# Shaping a minibinder against a chagasin domain

An arginine, set in a loop beside a phenylalanine and an aspartate, marks this site on a bacterial proteinase inhibitor I42 chagasin domain-containing protein. All structures and binding outcomes here are computed predictions, not assay results.

Target: MDNATHHFEQSHFGTLHEVGLYDEVSIELLEYATAGFRWEITYESPEAVEVIDSEYVPPESDAAGAAGLRRFRLRLVREGHVRLALQMICPFRKDDPPAASGTIELQVRP

Starting binder, 75 residues: SEVEKARRRLEALRQQYEELQRIEESILRHLAEEEDDEELRAKARRELAGLRPNMRETKRQLDEAEEEYERALAQ

Predicted starting complex, target first:
Amino acid sequence: MDNATHHFEQSHFGTLHEVGLYDEVSIELLEYATAGFRWEITYESPEAVEVIDSEYVPPESDAAGAAGLRRFRLRLVREGHVRLALQMICPFRKDDPPAASGTIELQVRP
Amino acid sequence: SEVEKARRRLEALRQQYEELQRIEESILRHLAEEEDDEELRAKARRELAGLRPNMRETKRQLDEAEEEYERALAQ
Repeated sequence: MDNATHHFEQSHFGTLHEVGLYDEVSIELLEYATAGFRWEITYESPEAVEVIDSEYVPPESDAAGAAGLRRFRLRLVREGHVRLALQMICPFRKDDPPAASGTIELQVRP
Repeated sequence: SEVEKARRRLEALRQQYEELQRIEESILRHLAEEEDDEELRAKARRELAGLRPNMRETKRQLDEAEEEYERALAQ
């Protein structure tokens, strides 16, 4: 039985999903990197999640300020409830509020 | 349903436009705070110049989505 890959985007914020142990999770979000903003994930239980990678795909347009795509790839390595908190922040202006934020919740089953 | 599809598109565009407004506010705040550092000010101006075409296009799409939603409700 092959492990599944689950695809999420910003429209899935605030939702709860059942997933299998050792499944992969791909989260794709619009990111305004040329304005200095990037998505970050905070993990309630970091030991439950293995980060595979974080990749930025630039927009096809050459226009400065066009949104690109941030892709996080994770593997679920512990059973139970996993909460992913996501914020698009500017790391160089830490006092500024996030431009966007949300959560994705997972129930990881064997 | 066509009403639900129009509603979801409208909500997504509103959210996207609000995100862009928050980004713009961050850049403008930074520009106001960094009066003495011309390199940082120049960077902030380039960020605004790149952001504002995106804001205008998003606003245009938002206006279209509002009209589509109102039209769908009228059926």

Each step makes substitutions in the binder and is compared with the template, the best design so far.

## Step 1

Is Leu20Tyr + His30Ser + Glu47Gln a predicted upgrade or downgrade for binding?

Result: A downgrade, with no reliable placement on the target. In the template, Leu20 meets target Tyr32, while His30 touches target Arg93 and Glu47 forms a salt bridge with it. Neutral glutamine cannot keep that bridge, but any of the substitutions could be responsible.

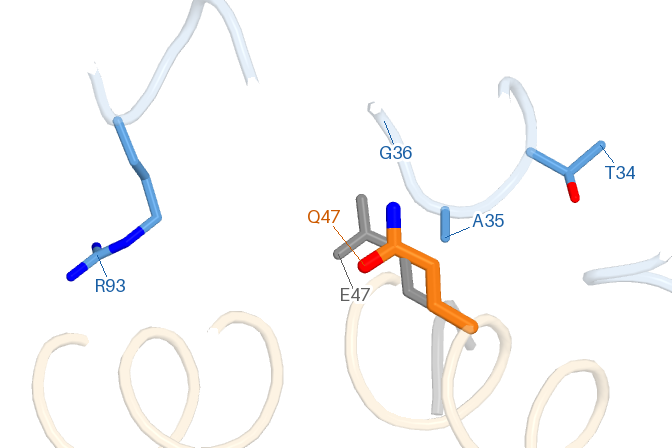
Glu47Gln near target Ala35 and Arg93, with the old side chain gray, the new one orange and target residues blue. Dashes in these pictures mark polar contacts in a single prediction; the description keeps to bonds found in a majority of the models.

## Step 2

Would you expect Ser26Leu + Glu47Trp + Gly50Asn to loosen the binder's hold?

Result: No, the predicted hold tightens greatly, and this becomes the template. On the first helix, Leu26 trades serine's hydrogen bonds to target Arg93 and Asp96 for packing against Phe37, Asp96, Pro97 and Ala99. On the second, Trp47 spreads over target Ala35, Gly36, Cys90 and Phe92, while Asn50 hydrogen-bonds to the backbone of target Thr34. Binder Glu34 takes over the salt bridge to Arg93. Burying more nonpolar surface probably helps, though the credit cannot be divided.

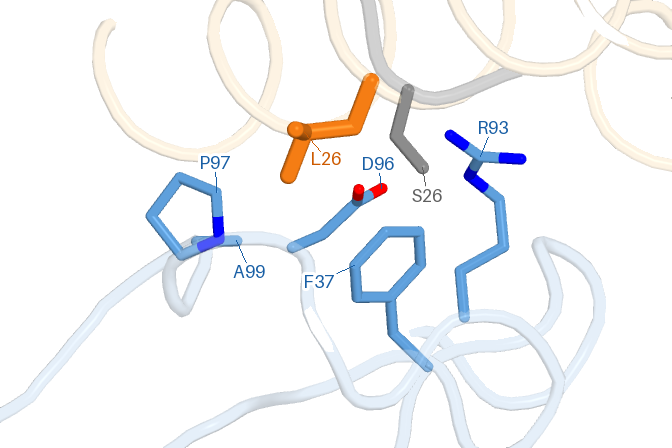
Ser26Leu among target Phe37, Asp96, Pro97 and Ala99.

## Step 3

What is the predicted binding consequence of His30Leu + Trp47Glu + Asn50Gly + Pro53Arg?

Result: Greatly reduced binding, and no dependable model of the complex. Reverting positions 47 and 50 removes the tryptophan's broad contact and the hydrogen bond to target Thr34. That is a plausible cause, although the other substitutions may contribute.

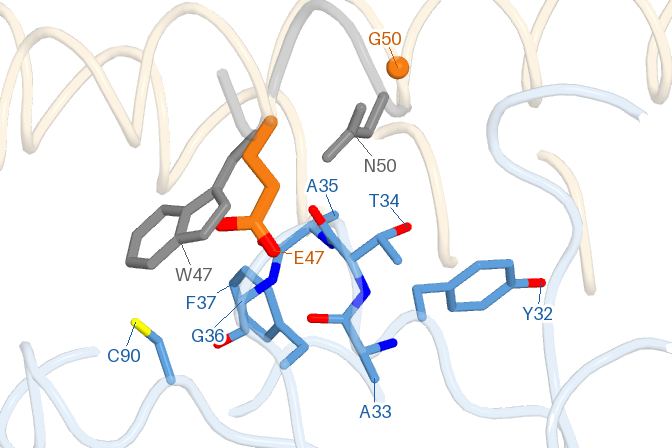
Trp47Glu + Asn50Gly, laid onto the template's pose, near target Thr34, Ala35 and Cys90.

## Step 4

Suppose Gln16Met + His30Tyr + Trp47Asp were present. Would the modelled binder be poorer?

Result: Yes, far poorer, and its position becomes uncertain. Gln16's contact with target Leu30 and His30's with Arg93 are both at stake. The likeliest culprit is the small, charged aspartate, ill suited to the nonpolar patch that Trp47 covers.

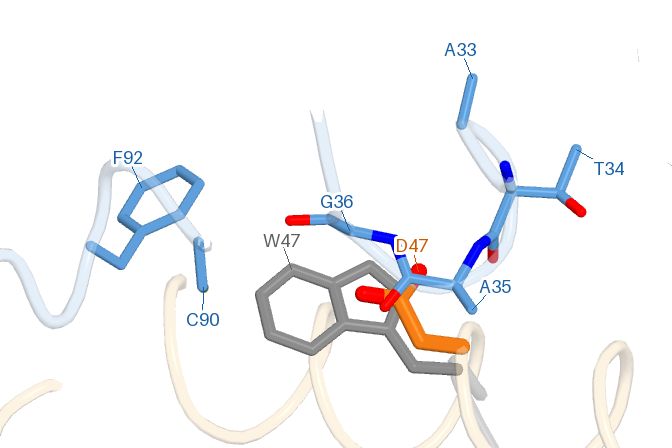
Trp47Asp, laid onto the template's pose, near target Ala35, Cys90 and Phe92.

## Step 5

Is predicted binding better after Ile23Trp, or not?

Result: It is much worse, and no convincing complex emerges. In the template, Ile23 nestles against target Tyr32, Phe37 and Ala99. Tryptophan is also hydrophobic, but probably too bulky for that space.

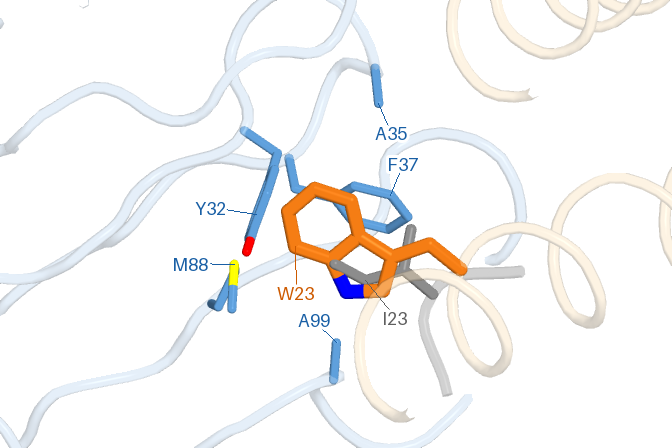
Ile23Trp beside target Tyr32, Phe37 and Ala99.

## Step 6

If Glu19Val were adopted, would it be worth keeping for binding?

Result: Yes, predicted binding improves, and the template adopts it. This first-helix position gives up a hydrogen bond to target Gln10, keeps touching Ala100 and now reaches Met88. Those two nonpolar strand residues appear to suit valine better than a carboxylate. Binder His30 also gains a hydrogen bond to target Arg93.

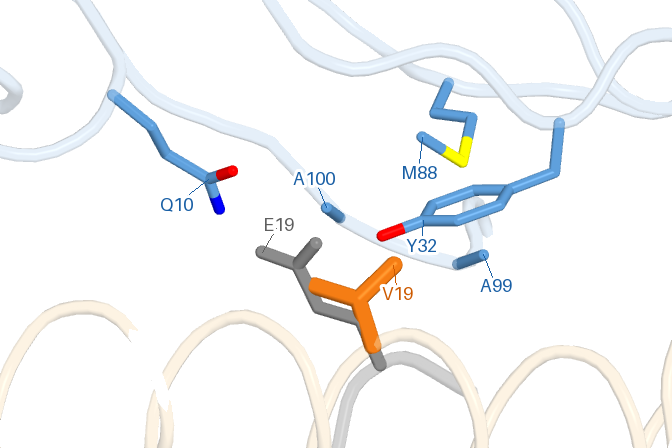
Glu19Val near target Gln10, Met88 and Ala100.

## Step 7

In the model, is Ile23Asn an upgrade or a downgrade?

Result: A steep downgrade, leaving no trustworthy binding arrangement. Ile23 now lies against target Tyr32, Phe37 and Met88. Asparagine is not much smaller, but its polar amide would likely shed water there without finding good partners.

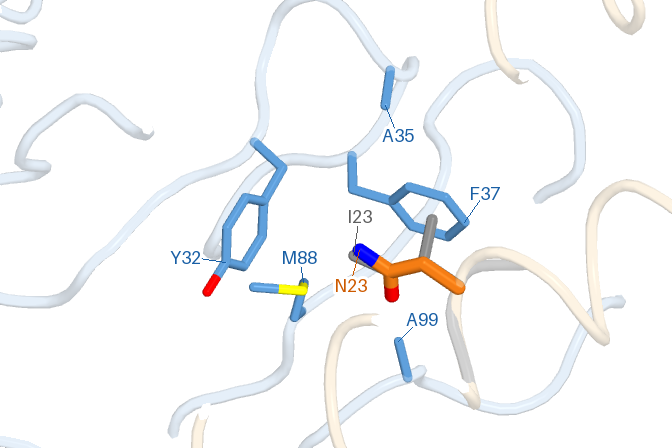
Ile23Asn beside target Tyr32, Phe37 and Met88.

## Step 8

Would you expect Arg29Lys + Glu34Thr + Asn54His to loosen the hold?

Result: Yes, the predicted hold loosens. Position 29 only grazes the target either way. His54 keeps the hydrogen bond to target Gly65's backbone and adds contact with Tyr32. However, Thr34, in the binder's loop, loses the salt bridge to target Arg93, and binder His30 loses its hydrogen bond to that arginine. These losses may outweigh new contacts with target Phe92.

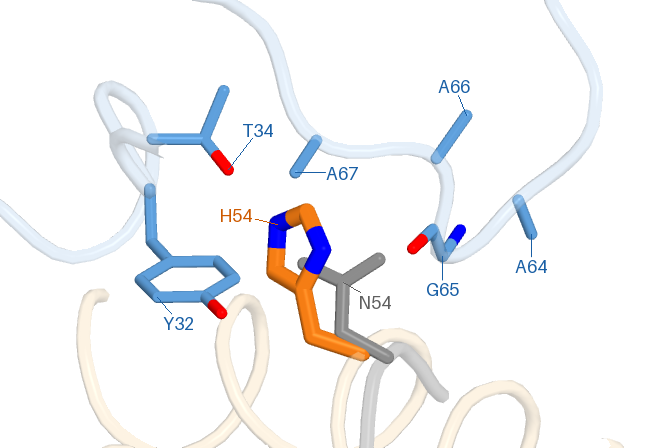
Asn54His near target Tyr32 and Gly65.

## Step 9

What does Val19Ile + Arg22Val + Glu57Arg do to computed binding?

Result: It leaves binding essentially unaltered, and the template stays. Ile19 touches target Met88 and Ala100 as valine does, and Val22 keeps the contact with Ala99. Arg57 shifts along a target loop, touching Ala63 and hydrogen-bonding to Ala64's backbone. The exchanges look roughly even.

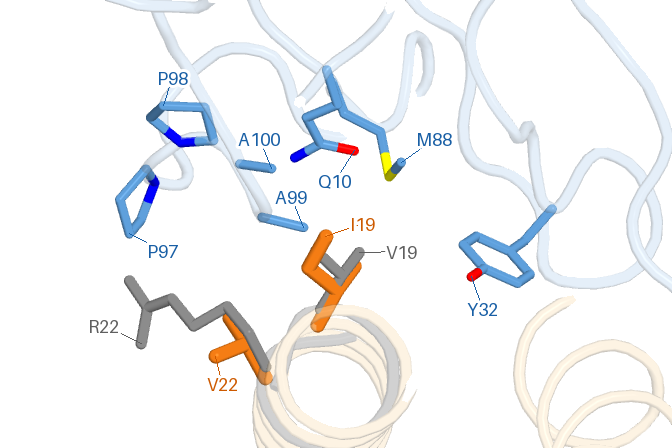
Val19Ile + Arg22Val near target Met88, Ala99 and Ala100.

## Step 10

Suppose Leu20Glu + Arg22Gly + Asn54Lys were present. Would predicted binding be poorer?

Result: Yes, far poorer, with no credible docking. Glutamate puts a charge where leucine meets target Tyr32, glycine removes the side chain touching Ala99 and may weaken the helix, and lysine endangers the hydrogen bond to Gly65. Any of these could matter.

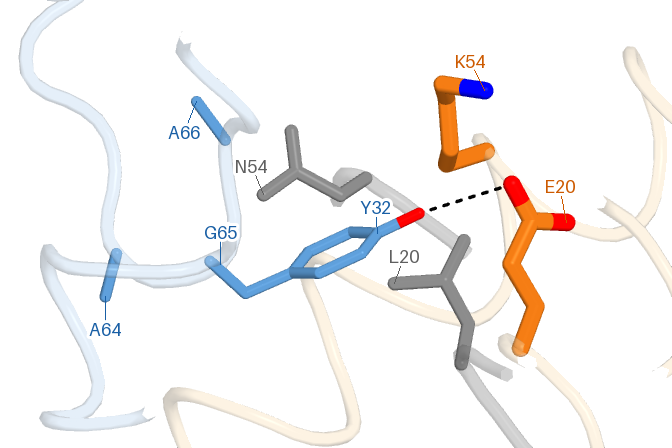
Asn54Lys + Leu20Glu near target Tyr32 and Gly65.

## Step 11

Is modelled binding better after Ile23Leu + Leu40Tyr + Asn50Thr?

Result: No, it is much worse. Leu23 keeps isoleucine's partners and adds target Ala99, while Tyr40 reaches target Phe92. Thr50 still touches target Thr34 but drops the backbone hydrogen bond. That loss or leucine's different branching may matter, but the contacts do not fully explain so large a fall.

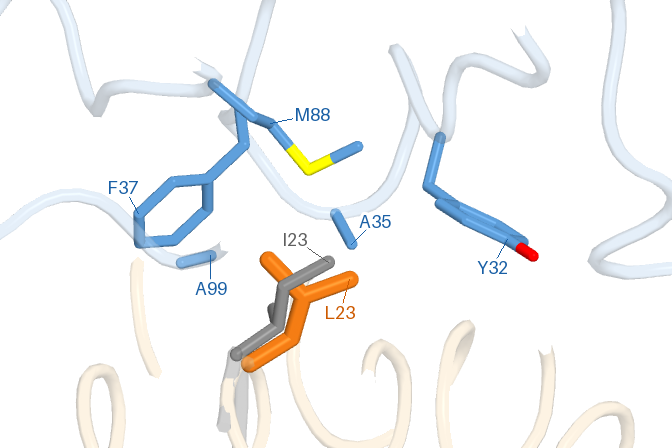
Ile23Leu among target Tyr32, Phe37, Met88 and Ala99.

## Step 12

Would Gln15Leu + Leu26Trp + Glu33Gln be worth keeping for binding?

Result: No, predicted binding declines sharply. Leu15 still touches target Gln10, while Gln33 loses a salt bridge to target Arg93. Trp26 leaves target Pro97 and Ala99 for Cys90 and Arg93, and binder His30 loses contact with that arginine. The large ring may be crowding this corner.

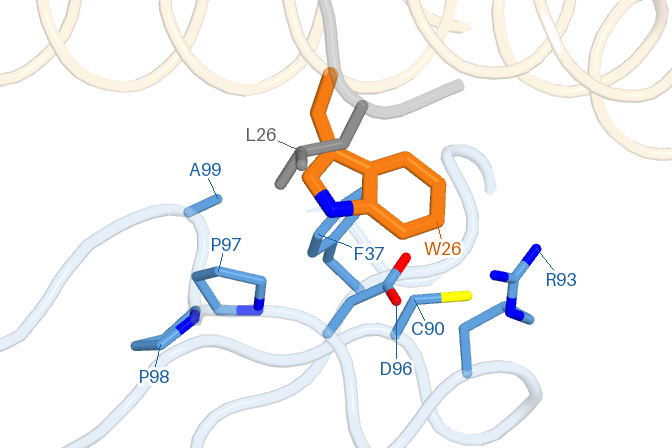
Leu26Trp near target Phe37, Cys90, Arg93 and Asp96.

## Step 13

Is Glu33Ala a computed upgrade or downgrade?

Result: Neither; it is a sideways move, and the template keeps Glu33. The salt bridge from the end of the first helix to target Arg93 disappears at no apparent cost, perhaps because binder Glu34 remains available. This casts suspicion on the other substitutions in step 12.

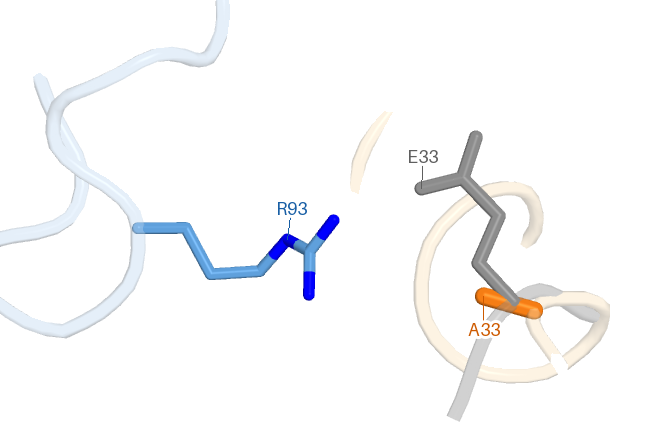
Glu33Ala near target Arg93.

## Step 14

Would you expect Ile23Val + Glu34Lys + Leu40Tyr + Glu57Pro to loosen the hold?

Result: Yes, it loosens in the prediction. The smaller Val23 keeps target Phe37 but loses Tyr32 and Met88. Lys34 brings a positive charge close to target Arg93, and Tyr40 only brushes that loop. Pro57 loses contact with target Ala64 and Gly65 and may distort the second helix.

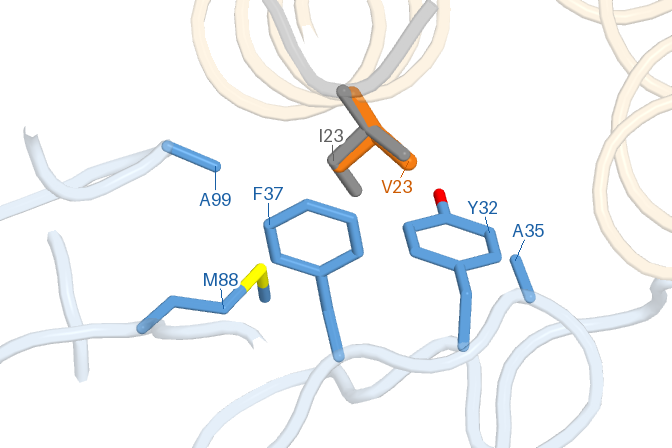
Ile23Val near target Tyr32, Phe37 and Met88.

## Step 15

What is the predicted binding consequence of His30Ala?

Result: Enhanced binding, and the template takes it on. Alanine still touches target Arg93 but gives up histidine's hydrogen bond, so the contacts do not explain the gain. A small, helix-favoring residue may simply fit better. Serine, leucine and tyrosine appear here only alongside other substitutions, so their own effects are unknown.

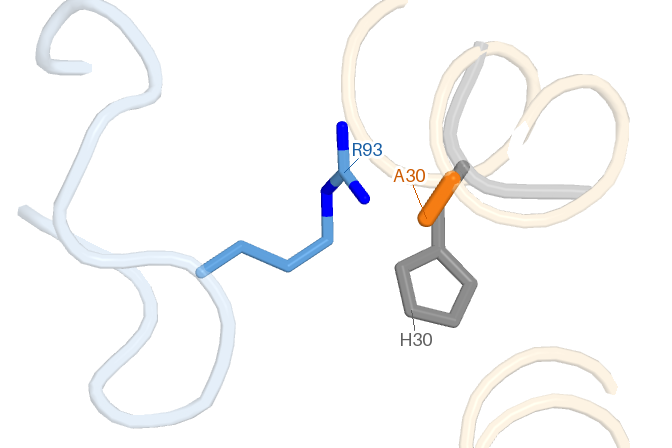
His30Ala beside target Arg93.

## Step 16

Suppose Arg22Asn + Ala49Arg + Pro53Gly + Glu57Tyr were present. Would the modelled binder be poorer?

Result: No, it is better, and all four enter the template. Asn22 adds a hydrogen bond to target Ala99's backbone, and Tyr57 extends from target Gly65 to Ala66. Arg49 makes no lasting contact, and Gly53 gives up proline's contact with target Ala64. Binder Asn54 newly touches target Tyr32. No one substitution can be credited.

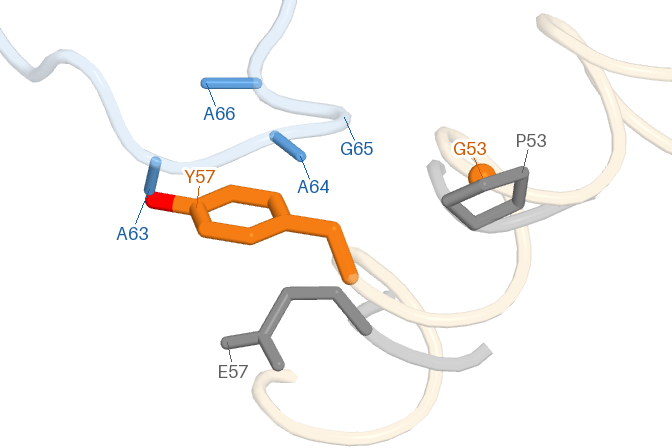
Glu57Tyr + Pro53Gly along target Ala64, Gly65 and Ala66.

## What the target wants

The best design combines steps 2, 6, 15 and 16. It is predicted to bind far better than the start, with a confidently modelled interface.

Final binder: SEVEKARRRLEALRQQYEVLQNIEELILRALAEEEDDEELRAKARRWLRNLRGNMRYTKRQLDEAEEEYERALAQ

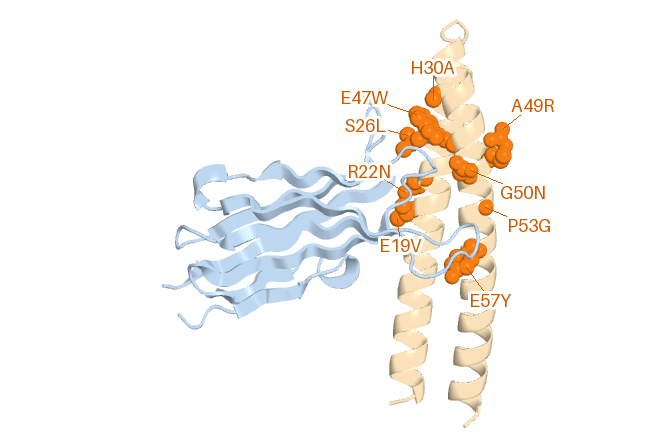
The final complex, with the target pale blue, the binder pale orange and side chains that differ from the start as orange spheres.

The predictions favor moderately sized nonpolar side chains along the binder's first helix: valine or isoleucine at 19, leucine at 20 and 26, and above all isoleucine at 23. Together these cover target Tyr32, Phe37, Met88, Ala99 and Ala100. Near target Arg93, they favor alanine at 30 and probably an acid at 34, while the acid at 33 is dispensable.

On the second helix, the favored designs lay Trp47 across target Ala35, Gly36, Cys90 and Phe92. Asparagines at binder positions 22, 50 and 54 supply hydrogen bonds to the target's backbone, and Tyr57 rests on its Gly65 loop.

The clearest thing to avoid is a bulky or polar residue at 23. With less certainty, because they come in combinations, the predictions also discourage tryptophan at 26, an acid at 20 or 47, and a positive charge at 34.